# Editing a minibinder against N(6)-L-threonylcarbamoyladenine synthase

The target was N(6)-L-threonylcarbamoyladenine synthase, or possibly one domain of it. Its site was mostly helical, with a hydrophobic surface around Val41, Val75, Tyr85 and Trp87 bordered by the charges of Lys45, Arg74 and Glu88.

Target sequence: MSLILHIDTATSVGSVCLSKDGQVLQTLVNDKQQDHAASMVLFVKDIMQQQGIAPADLDAIAVSAGPGSYTGLRVGVATAKGLCYTWEKPLIAVSTLQMMAQGILSRTQDVNALYCPMLDARRMEVYTAMYDASLNTTIAPHALILTPEAFAEQIAKHKIYFFGNGSDKWQQLMLPSDNAVFVTYTLNAADMVPLATAAFARKAFEDVAYFSPFYLKPFHSTMKK

The starting minibinder had 83 residues and faced the site with helix 2, helix 3 and the loop between them.

Starting binder: MESSRRRREVKRDINEFVEELLEEVKASENPQVRKFLFILENTFFEAAEDPEGFDEELEKALEELIKSLIEFFSDFDWDDDDD

Structure prediction before any mutation:
Amino acid sequence: MSLILHIDTATSVGSVCLSKDGQVLQTLVNDKQQDHAASMVLFVKDIMQQQGIAPADLDAIAVSAGPGSYTGLRVGVATAKGLCYTWEKPLIAVSTLQMMAQGILSRTQDVNALYCPMLDARRMEVYTAMYDASLNTTIAPHALILTPEAFAEQIAKHKIYFFGNGSDKWQQLMLPSDNAVFVTYTLNAADMVPLATAAFARKAFEDVAYFSPFYLKPFHSTMKK
Amino acid sequence: MESSRRRREVKRDINEFVEELLEEVKASENPQVRKFLFILENTFFEAAEDPEGFDEELEKALEELIKSLIEFFSDFDWDDDDD
């Protein structure tokens, strides 16, 4: 049994999702790409009022922890930490890249493919990782300077879905391959629901006081362990 | 020159922003608002120690977030579970 509030602000599109026992009850998305911080508070208020829930009813709060927009991540994490501390609820962190892979996997249900989310990191760089259809990490999250030969070994052996706001510049650079499938994806907090529900069942909670977003670039800027 | 001056004023504005936040905490009689602002204050001090990570865009976003959350906690049913 789990009633979980999910917050994602890792890109210019922000969203809030409420789930019960792994099922989405409601999602609110701000696709105007402005007023990001104020929208999140209004979405939390609206969802709780419309669903008739009080803070005491929540079991946990999940947040998209990065990588992503520097400003957006701090807004989302500050909101989630503040609510967790105030309401005395556990905090669940979900990798933004893994959330993206979960979202595409849920749509394709392609169990024989790999999933490669890409977030823009300026210039010819992306934040990326690679996941199998069980969302196990096959290539760890990292900042990657794109070259035409990136992922050539994996592309030669596997069908790979590429997606996210960094994937367009990758598509323009790579050599064409029938194994590379480009799909459109916009971040949505509902896509972290399976991951957050599983983390809740395992009691995989963060320390609210010490939790910080996962910043990949620069790799050592946070000094957090 | 003006860039450099804006950077100094932004850092000073951050300190003024934190001081204003502390005054709102002191004025609030709602314990949940005080708890919330306490954890956000720690978050702001951490951000202020990294000047490259705290700019006018982030400051504005956090100010809007805090004001919205204070209003949110003021409007929400504060059913204390102690007692």

Every structure and binding outcome here was a prediction, with no experimental measurement behind it. Each variant was made from the best design so far, called the parent, and compared with it. All edited positions belong to the binder.

## Helices 2 and 3 along the site

When introduced together, p.Lys35Asn + p.Glu57Asp + p.Leu58Gln impaired predicted binding. In the parent, Lys35 on helix 2 lay against target Tyr85 and formed a salt bridge with target Glu88, while Glu57 and Leu58 on helix 3 met target Thr71. The variant could not be placed reliably, but losing both a charge pair and a hydrophobic side chain was a plausible cause.

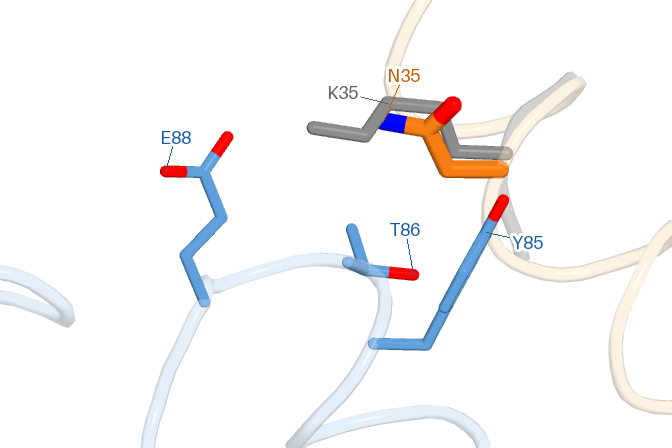
The edit p.Lys35Asn beside target Tyr85, Thr86 and Glu88, with the old side chain gray, the new one orange and target residues blue. Here and below, any dashes link polar atoms that lie close in one sampled model; the text counts only contacts that most of the models share.

On its own, p.Glu57Met left the binder a weaker one in the model. Glu57 had rested against target Thr71. Methionine offered similar reach without the charge, so the carboxylate may have mattered, although no dependable complex emerged to show how.

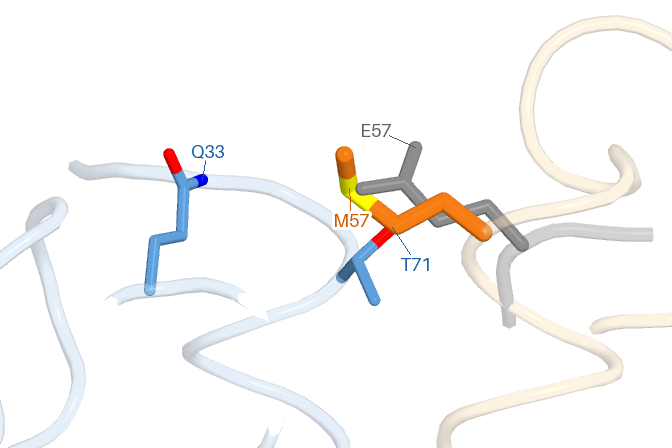
The edit p.Glu57Met near target Gln33 and Thr71.

In silico, p.Ala47Gly + p.Glu57Gln + p.Leu65Glu lowered affinity. The binding geometry was uncertain. Glycine could have loosened helix 2 where Ala47 grazed target Arg74, and Gln57 again removed a charge. Glu65 put a carboxylate where leucine had covered target Val75, and burying an unpaired charge is usually costly.

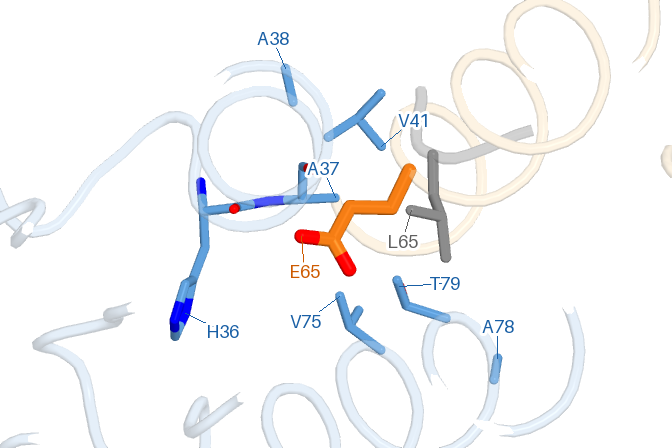
The edit p.Leu65Glu, overlaid on the parent's pose, near target Val41, Val75, Ala78 and Thr79.

Once p.Gln32Ser + p.Ile39Tyr + p.Ser68Phe were made, the binder was predicted to grip more loosely than the parent. Gln32 and Ile39 on helix 2 had met target Thr86 and Tyr85 respectively, and Ser68 on helix 3 had met target Val41. The new aromatic rings might have crowded the interface, but the pose was too doubtful to tell.

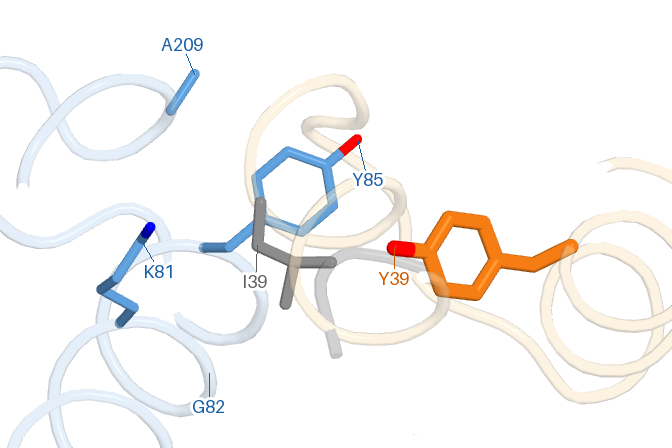
The edit p.Ile39Tyr, overlaid on the parent's pose, near target Lys81, Gly82 and Tyr85.

The combination p.Gln32Met + p.Glu46Ala + p.Asp75Arg impaired modelled binding. No trustworthy placement was found. Besides changing the neighbour of target Thr86 and shortening a side chain near target Ser212, it reversed the helix 3 charge that had paired with target Lys45, probably turning attraction into repulsion.

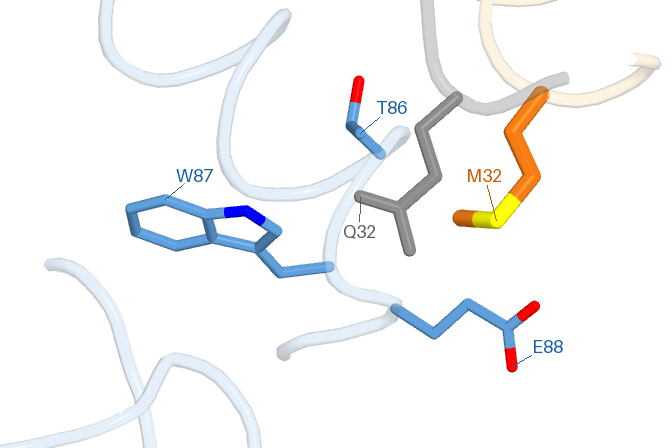
The edit p.Gln32Met beside target Thr86, Trp87 and Glu88.

## Helix 3 and its neighbours

The edits p.Gly53Asn + p.Leu65Tyr + p.Leu69Phe made a weaker predicted binder. The backbone of loop residue Gly53 had hydrogen-bonded to target Arg74, and the leucines had covered target Val75 and Val41. Rigid rings may have fitted that surface poorly, though the complex remained unresolved.

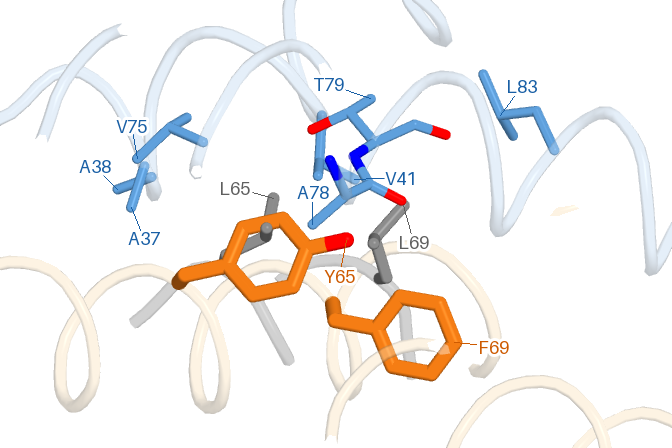
The edits p.Leu65Tyr and p.Leu69Phe near target Val41, Val75, Thr79 and Leu83.

Computed affinity fell with p.Leu58Glu + p.Ser68Ala + p.Leu69Arg. Leu58 had leaned on target Thr71 and Arg74, and positions 68 and 69 on target Val41. The variant had no convincing placement, but charging two interface leucines seemed a likelier cause than the small change to alanine.

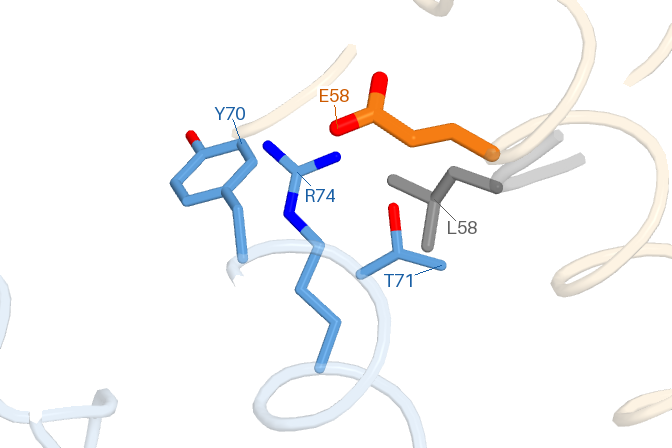
The edit p.Leu58Glu near target Tyr70, Thr71 and Arg74.

With p.Phe38Tyr + p.Leu58Phe + p.Leu65Asn, the expected grip was looser than the parent's. The edits added a hydroxyl beside target Tyr85, a ring beside target Thr71 and a polar amide over target Val75. Lost hydrophobic cover at position 65 was one possible explanation, which the uncertain structure could not confirm.

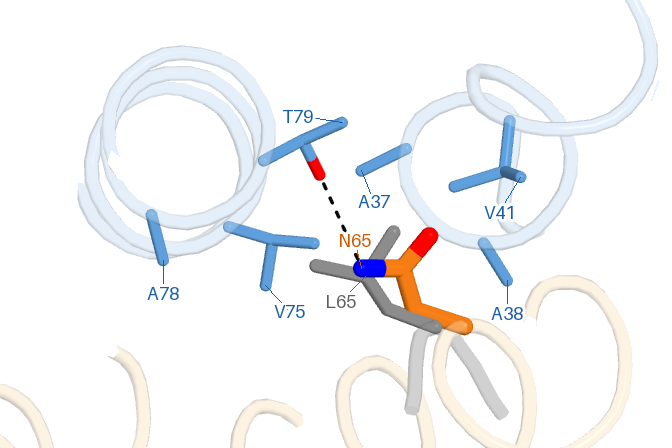
The edit p.Leu65Asn near target Val41, Val75, Ala78 and Thr79.

Introducing p.Ser68Pro + p.Phe72Tyr + p.Phe76Leu impaired predicted binding. Phe72 had nestled among target Val41, Val44, Lys45 and Trp87, and Phe76 had reached target Pro55. The new contacts could not be established. Proline lacks the backbone NH that a helix needs, so it may have distorted this whole stretch.

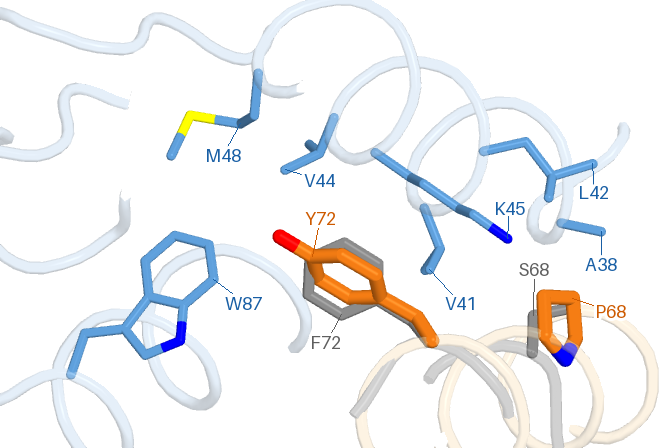
The edits p.Phe72Tyr and p.Ser68Pro near target Val41, Val44, Lys45 and Trp87.

## Helix 1

The single edit p.Ser4Glu left the binder a far stronger one by prediction, and this variant became the parent. Neither residue touched the target steadily. On helix 2, Phe36 gained contact with target Thr79, and Ile39 with target Ala78. The contacts did not explain so large an effect, though glutamate might have steadied the start of helix 1 through the helix dipole or the binder's nearby arginines.

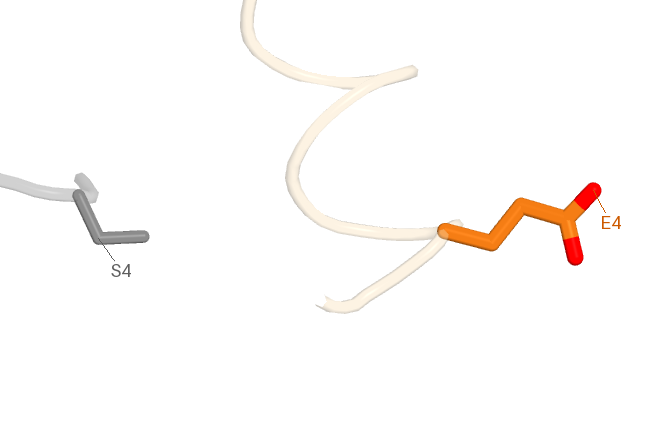
The edit p.Ser4Glu, with the old binder overlaid on the new pose and no target residue close enough to draw.

## The loop and the flanking helices

In silico, p.Ala47Val + p.Asp50Glu + p.Leu69Met raised affinity, and all three edits were carried forward. Val47 kept alanine's contact with target Arg74. In the loop, the longer Glu50 retained the hydrogen bond to target Tyr70, lay against that ring and target Phe219, and added a salt bridge to Arg74, as did binder Glu46. Flexible Met69 settled on target Val41 and Leu83, where leucine had only brushed Val41. Better reach at either end of the site could have accounted for the gain.

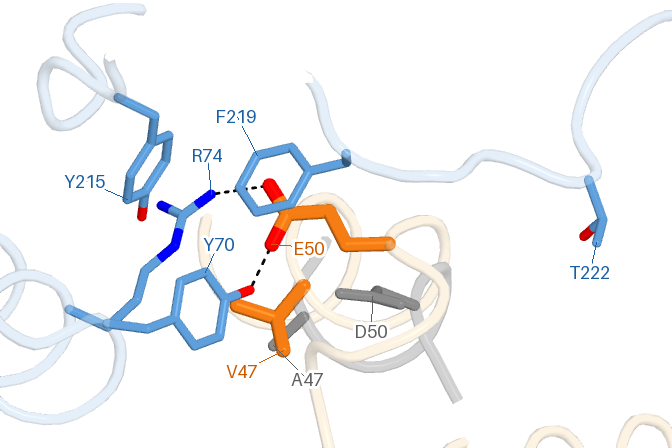
The edits p.Asp50Glu and p.Ala47Val near target Tyr70, Arg74 and Phe219.

Once p.Phe73Asn was made, the modelled grip was far looser than the parent's. Phenylalanine on helix 3 had covered target Thr86 and Trp87, whereas the short, polar asparagine made no lasting contact. Binder Phe36 also lost its backbone hydrogen bond to Thr86. As a lone edit, this was good evidence that position 73 needed hydrophobic bulk.

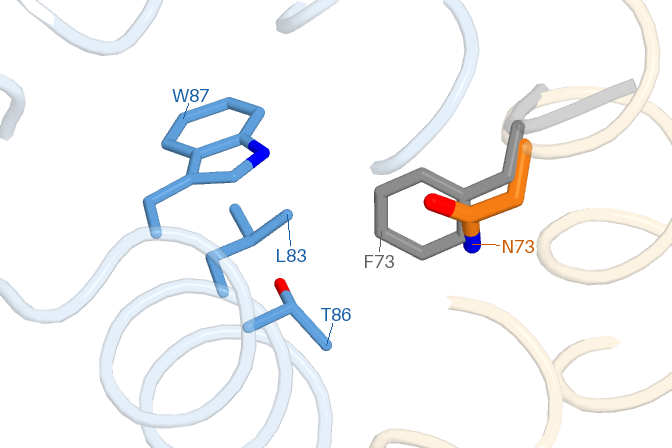
The edit p.Phe73Asn near target Leu83, Thr86 and Trp87.

Together, p.Gln32Thr + p.Asn42Ile + p.Glu50Met impaired predicted binding. On helix 2, Thr32 still met target Thr86, and position 42 still only skimmed target Ala209. Met50 moved to target Tyr215, giving up the hydrogen bond to Tyr70 and the salt bridge to Arg74. That loss of polar partners was the most evident explanation.

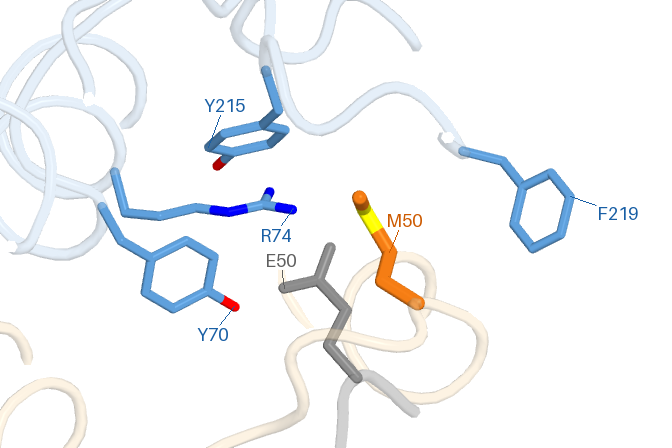
The edit p.Glu50Met near target Tyr70, Arg74, Tyr215 and Phe219.

The edits p.Lys35Glu + p.Glu46Tyr + p.Glu57Trp left a far weaker predicted binder. No credible pose emerged. Glu35 would have faced the like charge of target Glu88, and Tyr46 could not replace the salt bridge to target Arg74, made by a glutamate that also hydrogen-bonded to target Ser212. Trp57 added considerable bulk beside target Thr71.

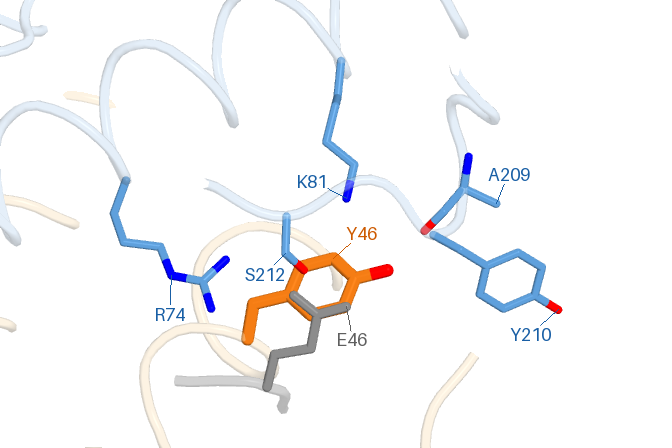
The edit p.Glu46Tyr, overlaid on the parent's pose, near target Arg74, Lys81 and Ser212.

Computed affinity rose with p.Gly53Asn + p.Phe72Val + p.Phe73Leu, and this variant became the parent. Asn53 rested on target Tyr70, which glycine had hardly reached. Val72 kept target Val41 and Lys45 but released Val44, Leu83 and Trp87, while Leu73 preserved the contacts with target Thr86 and Trp87. Smaller side chains may have let helix 2 settle, since Phe38 gained target Ala209 and Ile39 gained target Lys81 and Gly82. Asn53 had also appeared in a weaker variant, and no edit could be credited alone.

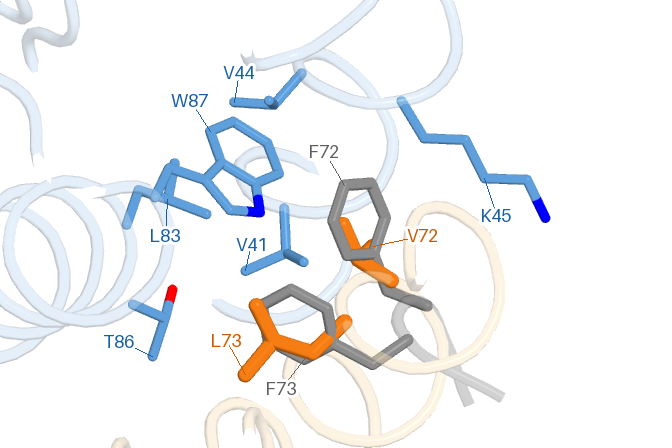
The edits p.Phe72Val and p.Phe73Leu near target Val41, Lys45, Thr86 and Trp87.

## Position 39 and the facing helices

With p.Ile39Val + p.Glu46Asp + p.Glu64Ser, the binder was expected to grip more loosely. Val39 kept isoleucine's contacts with target Lys81, Gly82 and Tyr85. Ser64 met target Ala38 and removed a like charge near target Asp35. The shorter Asp46, however, held target Arg74 without reaching Ser212. Binder Glu50 lost its salt bridge to Arg74, and Asn42 its hydrogen bond to the backbone of target Ala209, suggesting a disturbed polar network.

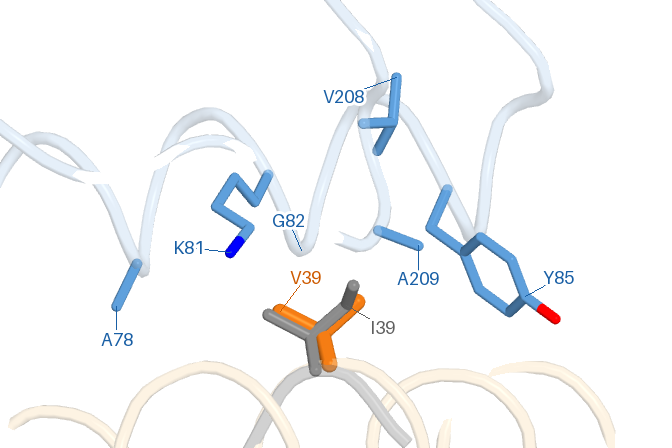
The edit p.Ile39Val near target Lys81, Gly82 and Tyr85.

Introducing p.Ile39Val + p.Lys60Arg + p.Ser68Pro severely impaired modelled binding. Val39 again kept its contacts, and position 60 on helix 3 stayed clear of the target. Pro68 touched target Ala38 as well as Val41, yet binder Glu50 lost hold of target Tyr70 and Arg74. Proline may have bent helix 3 and displaced the preceding loop.

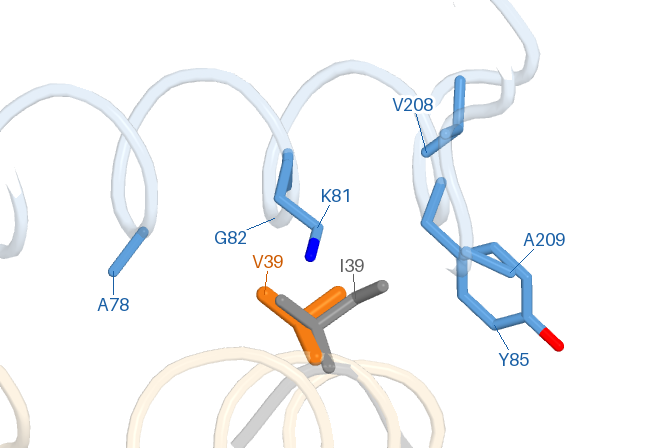
The edit p.Ile39Val beside target Ala78, Lys81, Gly82 and Tyr85.

The edits p.Ile39Val + p.Asn53Met + p.Ser68Ala left an about equally good predicted binder, and the parent was retained. Val39 held the same partners, Met53 extended from target Tyr70 to Phe219, and Ala68 added target Ala38 and Leu42. Binder Leu65 traded target Thr79 for Val75, and the extra contacts brought no net gain. Valine thus seemed tolerable at position 39, pointing to its companion edits in the two preceding variants.

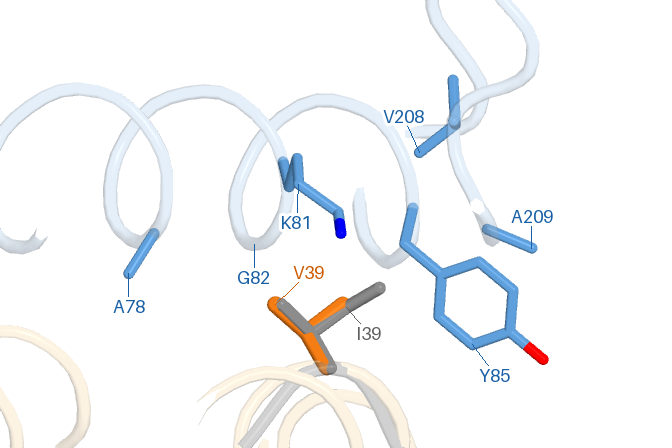
The edit p.Ile39Val near target Gly82, Tyr85, Val208 and Ala209.

## The whole interface

The best design carried p.Ser4Glu + p.Ala47Val + p.Asp50Glu + p.Gly53Asn + p.Leu69Met + p.Phe72Val + p.Phe73Leu. It was predicted to bind far better than the starting design, with a confidently modelled interface.

Final binder: MESERRRREVKRDINEFVEELLEEVKASENPQVRKFLFILENTFFEVAEEPENFDEELEKALEELIKSMIEVLSDFDWDDDDD

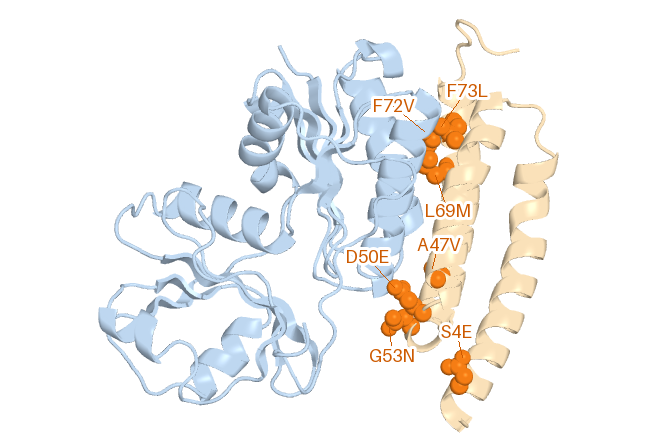
The final complex, with the target pale blue, the binder pale orange and the side chains that differ from the start as orange spheres.

The predictions favored a hydrophobic centre. Binder Phe36, Phe38 and Ile39 covered the target surface around Gly82 and Tyr85, while Leu58, Leu65, Met69, Val72, Leu73 and Phe76 ran from target Tyr70 to Trp87 and Pro55. Position 73 needed a hydrophobic side chain, but neither it nor position 72 had to be aromatic.

Around that centre, they favored complementary charges with enough reach: Lys35 for target Glu88, Glu46 and Glu50 for target Arg74 and its neighbours Ser212 and Tyr70, and Glu71 and Asp75 for target Lys45. Glutamate was also preferred at position 57 and, away from the interface, at position 4. Serine or alanine suited position 68.

The changes to avoid were proline within helix 3, polar or charged replacements for the hydrophobic centre, reversed charges at salt bridges, and shortening or neutralising the glutamates around target Arg74. Most of these warnings came from combined edits, so they were less certain than the single-edit results at positions 4, 57 and 73.